# Reading side-chain changes in a minibinder against SdhE

The starting design was a helical, 70-residue minibinder with no reliable placement on its target, the FAD assembly factor SdhE from Alphaproteobacteria. All structures here were computed, so every effect on binding is a prediction rather than a measurement.

Target sequence: MDDRRKKLKFRAWRRGFREIDLILGGFADRYLAELDETSLDAFEALLDAQDQEVYEWVTEQAPAPREYDTPVLASIRAFRFELTAKSD

Starting binder: GPSLEDVERRIDELLDLLDASPDERLKRLGLYIFRHNRALLRADRNQYPGILRIFWRQIEFREEQARAAQ

In silico complex, binder last:
């Protein structure tokens, strides 16, 4: 995994908002190495946005603005559901 | 990697499997999430070629959950 992806992975875990850390960090741990460049740009944009807003978009408490409403956000929403099914 | 059409076919297959599942919580949440994902993929075709592989893996994970619940 290259330096860009390594930095994004560490940023995803260091947002300071526990629930969003688990969602974004867990997503990065599982999928970040496989994202194409356009998807990395979309993921990075989410990390640059404010944590409370991202949390509301991921949990669908508020609609995401068009610039953030990407298939990457949709995959993160699907991943959040994986977290609840993780423990067997 | 999988094409958009491949992913859409797998989503349809997953939705059928979930519809047969006795786990109502898994069925409702899975149908909502993957039906929504399909709509987004149709709107943003060809802009995120790598994401299709990730959706494929997410579909596989849900298929495993649905089979285990039966």
């Amino acid at each position: 995994m290259d330096d860009r992806r390594k930095k994004l992975k560490f940023r995803a875990w260091r947002r300071g908002f526990r629930e969003i850390d688990l969602i974004l960090g867990g997503f990065a741990d599982r999928y970040l190495a496989e994202l194409d460049e356009t998807s990395l740009d979309a993921f990075e944009a989410l990390l640059d946005a404010q944590d409370q807003e991202v949390y509301e978009w991921v949990t669908e408490q508020a609609p995401a603005p068009r610039e953030y409403d990407t298939p990457v956000l949709a995959s993160i929403r699907a991943f959040r559901f994986e977290l609840t099914a993780k423990s067997d | 990697g999988p094409s958009l059409e491949d992913v859409e076919r797998r989503i349809d297959e997953l939705l059928d499997l979930l519809d047969a599942s006795p786990d109502e919580r898994l069925k409702r949440l899975g149908l909502y999430i993957f039906r929504h994902n399909r709509a987004l993929l149709r709107a943003d075709r060809n802009q995120y070629p790598g994401i299709l592989r990730i959706f494929w893996r997410q579909i596989e994970f849900r298929e495993e959950q649905a089979r285990a619940a039966q």

Each candidate was built on the running best and compared with it. All mutations were in the binder.

## 1. Ile51Tyr

Ile51Tyr, in helix 3, was predicted to bind more weakly. It put a larger, aromatic side chain in place of a branched aliphatic one, but neither version had a dependable pose to explain the result.

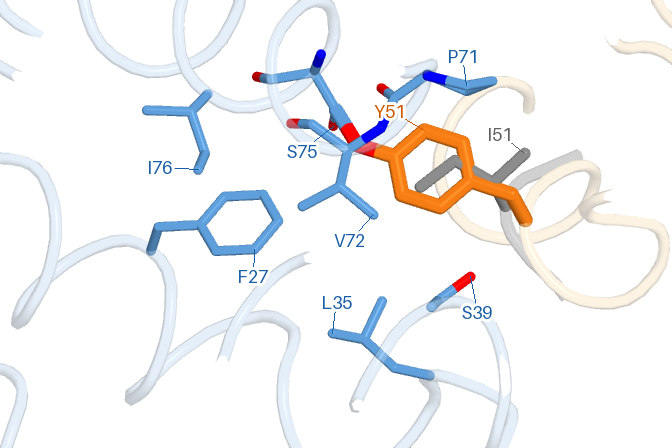
Ile51Tyr, with the old side chain in gray, the new one in orange and target residues, including Pro71, Val72 and Ser75, in blue. Throughout, dashed lines are the polar contacts of just the one model drawn; only those that persist from model to model count as bonds in the text.

## 2. Tyr48Phe

Predicted affinity decreased with Tyr48Phe. This loop residue kept its ring and lost its hydroxyl, but with the pose still uncertain, no particular hydrogen bond could be blamed.

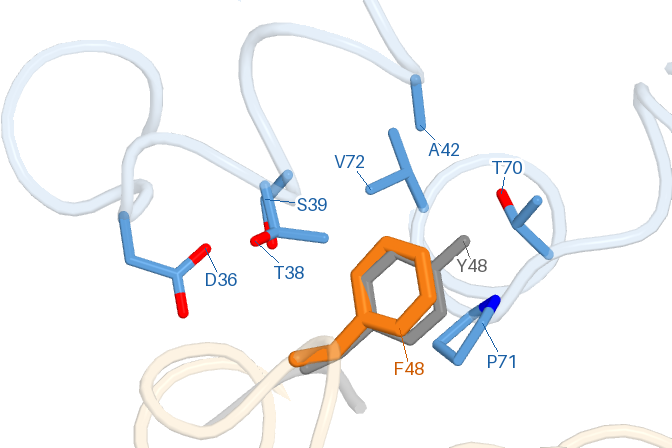
Tyr48Phe near target Thr38, Ser39, Thr70 and Pro71.

## 3. Tyr48Ser

Tyr48Ser was also expected to reduce affinity. Serine offered a hydroxyl without the ring, so both parts of tyrosine may have mattered, although there was again no trustworthy interface to inspect.

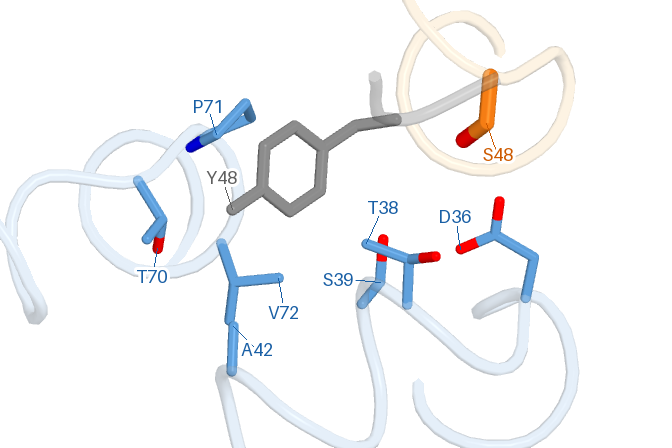
Tyr48Ser with target Thr38, Ser39, Thr70 and Pro71.

## 4. Gly30Leu + Gly50Glu

Gly30Leu + Gly50Glu, in helices 2 and 3, decreased predicted affinity. Replacing glycine often stabilizes a helix, but the added side chains need room. The placement stayed unresolved, and the two effects could not be separated.

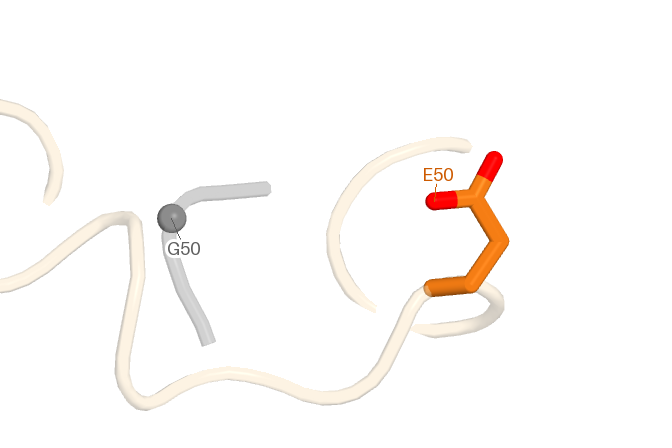
Gly50Glu, with the old binder overlaid on the new pose and no target residue near enough to draw.

## 5. Ile51Pro

The Ile51Pro candidate was predicted to bind more weakly, leaving the start as the running best. No reliable contacts explained this, but proline lacks a backbone amide hydrogen and may have disturbed helix 3.

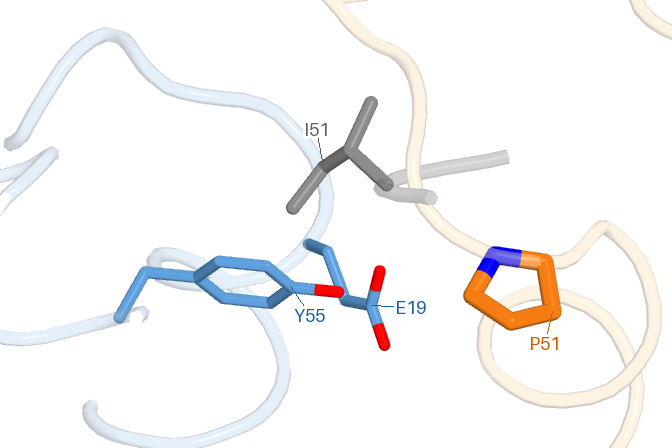
Ile51Pro near target Glu19 and Tyr55, with the old binder overlaid on the new pose.

## 6. Asn37Ile

Asn37Ile was expected to enhance affinity greatly and became the running best. The binder now adopted a well-defined pose, with Ile37 in helix 2 resting against target Ala74. Alanine's methyl group offers no hydrogen-bonding partner to an asparagine amide, so a nonpolar side chain probably suited this spot better. Isoleucine is also generally more comfortable within a helix.

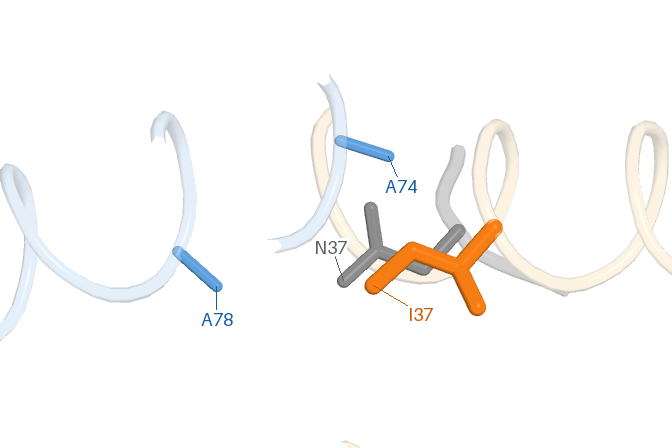
Asn37Ile beside target Ala74 and Ala78.

## 7. Leu29Val + Ile51Met

Predicted affinity increased with Leu29Val + Ile51Met, and both were carried forward. In helix 2, Val29 retained leucine's contact with target Phe81. Met51 still met target Pro71 and Val72, but touched Ser39 instead of Ser75. Elsewhere, binder Pro49 and Ile54 lost their packing against target Asp36 and Leu35, respectively.

Flexible methionine may have fitted this patch better than branched isoleucine, but neither mutation was tried alone, so the gain belonged to the pair.

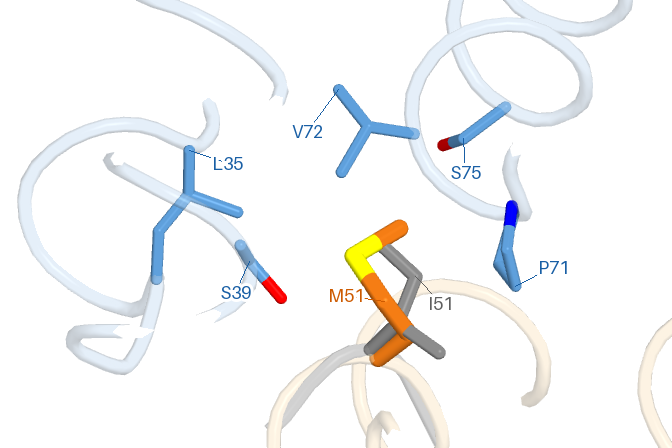
Ile51Met among target Ser39, Pro71, Val72 and Ser75.

## 8. Met51Phe + Phe55Met

Met51Phe + Phe55Met was predicted to bind far more weakly and was dropped. Met51 had contacted target Ser39, Pro71 and Val72, while Phe55, a turn along helix 3, lay against target Pro71 and Ser75. After the swap, the binder no longer docked convincingly. A rigid ring may have crowded position 51, or position 55 may have needed its ring.

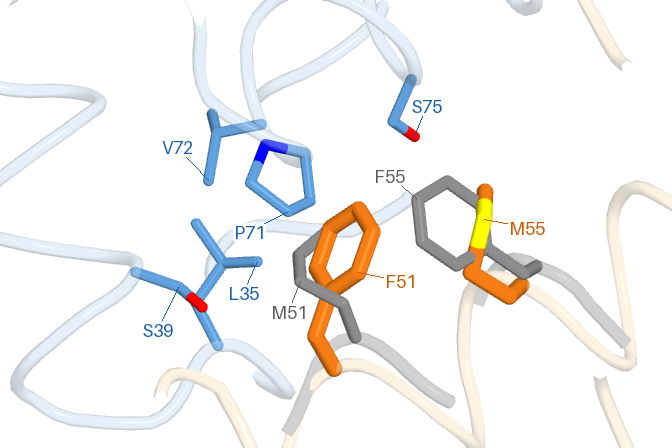
Met51Phe + Phe55Met around target Ser39, Pro71, Val72 and Ser75.

## 9. Ile54Glu + Arg62Val

With Ile54Glu + Arg62Val, predicted affinity decreased sharply. In the running best, these helix 3 positions touched target Tyr31 and Phe81, respectively, whereas the candidate had no reliable pose. A carboxylate could have been costly against the tyrosine ring, and valine may have been too short to reach the phenylalanine. Either or both could have been responsible.

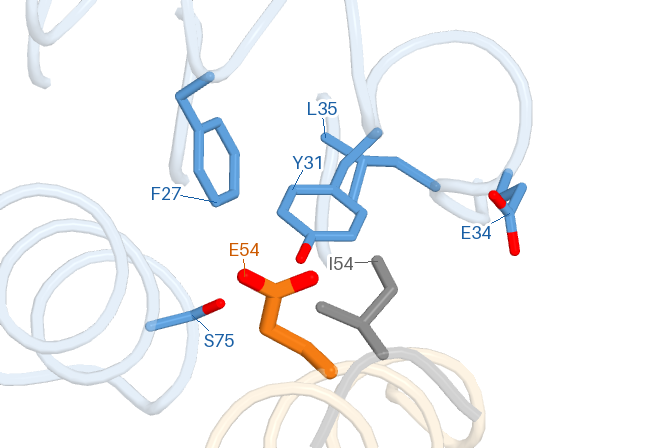
Ile54Glu near target Tyr31, Glu34 and Leu35, with the variant overlaid on the earlier pose.

## 10. Ile54Phe

Ile54Phe alone was expected to reduce affinity greatly. Isoleucine had nestled against target Tyr31, and replacing it left the binder's placement uncertain. Since both side chains are hydrophobic, size and shape were the likelier problem.

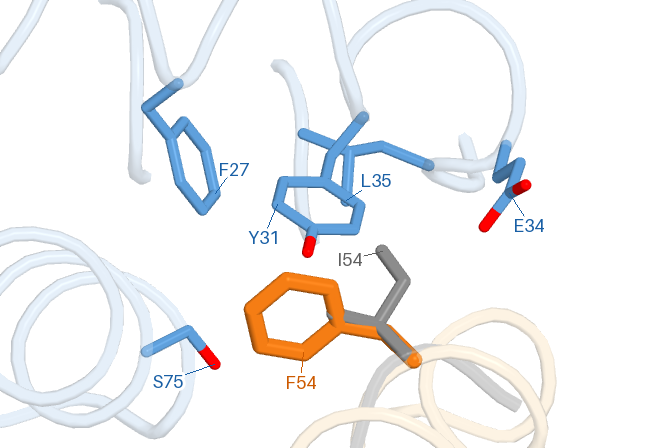
Ile54Phe beside target Phe27, Tyr31 and Leu35.

## 11. Arg62Phe

The Arg62Phe candidate was predicted to bind more tightly and became the running best. Arginine had leaned on target Phe81; phenylalanine kept that contact and also reached target Ala78. An uncharged ring plausibly covered this nonpolar patch better.

Helix 2 contacts shifted too. Binder Arg25 picked up target Phe81, binder Leu40 gained target Thr70, and binder Ile33 exchanged target Phe81 for Arg77, so the benefit may not have been purely local.

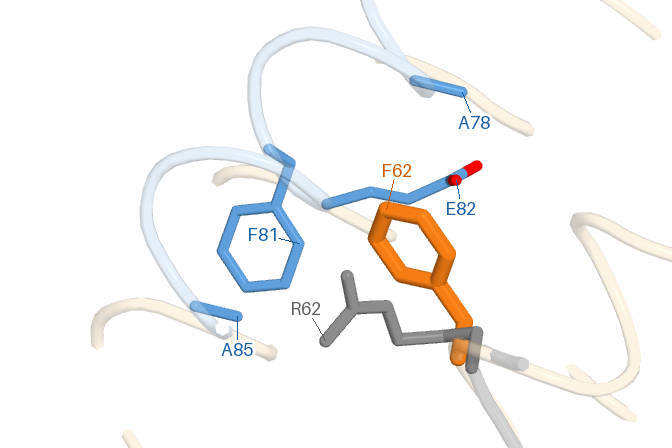
Arg62Phe with target Ala78, Phe81, Glu82 and Ala85.

## 12. Pro49Asn

Pro49Asn left predicted affinity about the same and was not kept. Proline, at the start of helix 3, had only grazed target Asp36, and asparagine found no consistent partner. Binder Tyr48 also lost its contact with target Ser39, apparently at little cost.

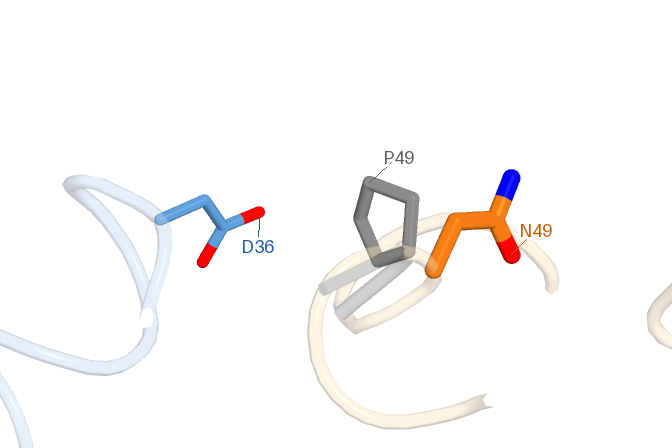
Pro49Asn near target Asp36.

## 13. Phe55His

Phe55His was predicted to bind about as tightly, so Phe55 stayed. Histidine held on to target Pro71 but not Ser75, suggesting that a ring against the proline was enough here, even a smaller, more polar one.

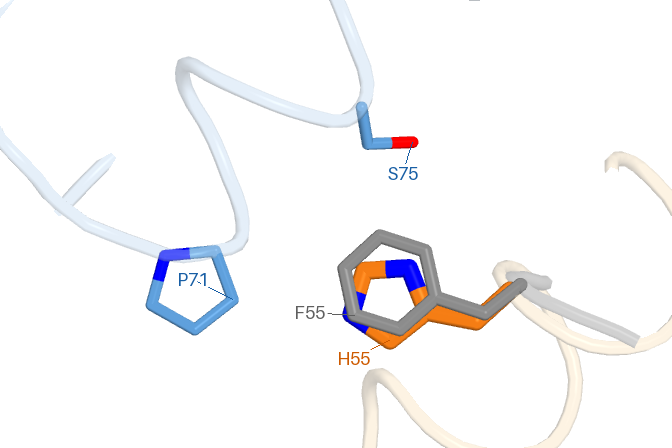
Phe55His beside target Pro71 and Ser75.

## 14. Ile33Leu

No appreciable change in affinity was expected from Ile33Leu, and it was not carried forward. Both isomers lay against target Arg77 and Ala78, so the branching seemed unimportant. Binder Pro49 gained packing against target Asp36 without evident benefit.

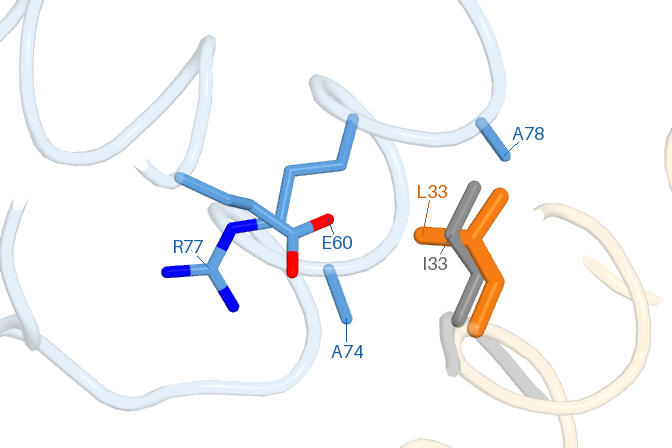
Ile33Leu among target Glu60, Ala74, Arg77 and Ala78.

## 15. Glu64Ala

Predicted affinity was essentially unchanged by Glu64Ala, and the running best stood. Neither side chain at this helix 3 position engaged the target consistently, which probably explained why removing the charge mattered so little.

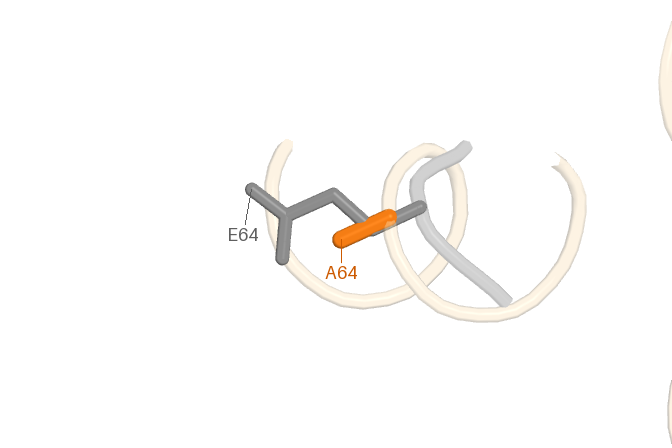
Glu64Ala, with no target residue close enough to show.

## 16. Ile37Arg + Leu40Glu

Ile37Arg + Leu40Glu was predicted to bind far more weakly. Ile37 had covered target Ala74, and Leu40, also in helix 2, had met target Asp69, Thr70 and Pro71. With both positions charged, the defined pose disappeared. Burying arginine against alanine or bringing glutamate near aspartate could each have been unfavorable, but their contributions were not isolated.

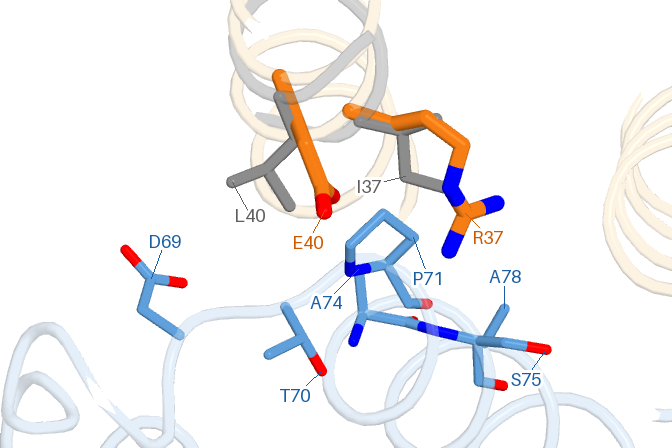
Ile37Arg + Leu40Glu near target Asp69, Thr70, Pro71 and Ala74, with the variant overlaid on the earlier pose.

## What the predictions favored

The overall best was candidate 11, carrying Leu29Val + Asn37Ile + Ile51Met + Arg62Phe. It had a confidently modeled interface and was predicted to bind far more tightly than the start.

Final binder: GPSLEDVERRIDELLDLLDASPDERLKRVGLYIFRHIRALLRADRNQYPGMLRIFWRQIEFFEEQARAAQ

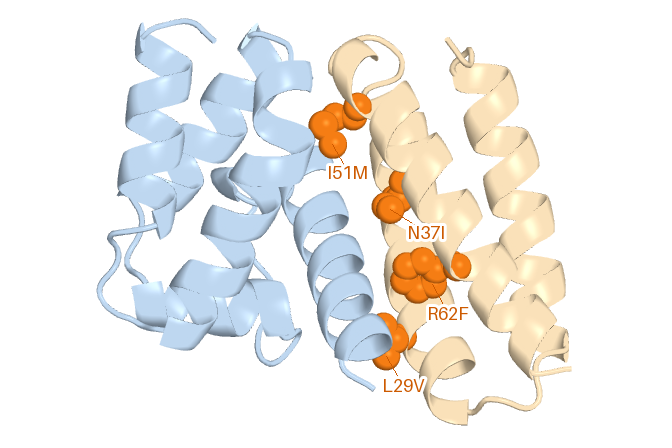
The final complex, with the target in pale blue, the binder in pale orange and side chains that differ from the start as orange spheres.

The predictions favored nonpolar coverage of the target helix running through Pro71, Ala74, Ala78 and Phe81. The clearest evidence supported an aliphatic isoleucine at binder position 37 and an aromatic phenylalanine at 62. Val29 and Met51 were favored as a pair, and position 54 preferred isoleucine to a bulky ring against target Tyr31. Tyrosine was the best residue tried at binder position 48, though only on the starting design.

Polar contacts accompanied this packing. Binder Arg25, His36 and the Gly50 backbone hydrogen-bonded to target Thr84, Asp69 and Asp36, respectively. Binder Gln58 bonded to target Ser75 and Glu82, and binder Arg57 formed a salt bridge with target Glu34. None of these was tested individually.

The binder tolerated Leu33, Asn49, His55 and Ala64. The predictions argued against tyrosine or proline at 51 and phenylalanine at 54. As pairs, they also disfavored Gly30Leu + Gly50Glu, swapping Met51 with Phe55, Ile54Glu + Arg62Val, and placing the charges of Arg37 and Glu40 where aliphatic side chains had met the target.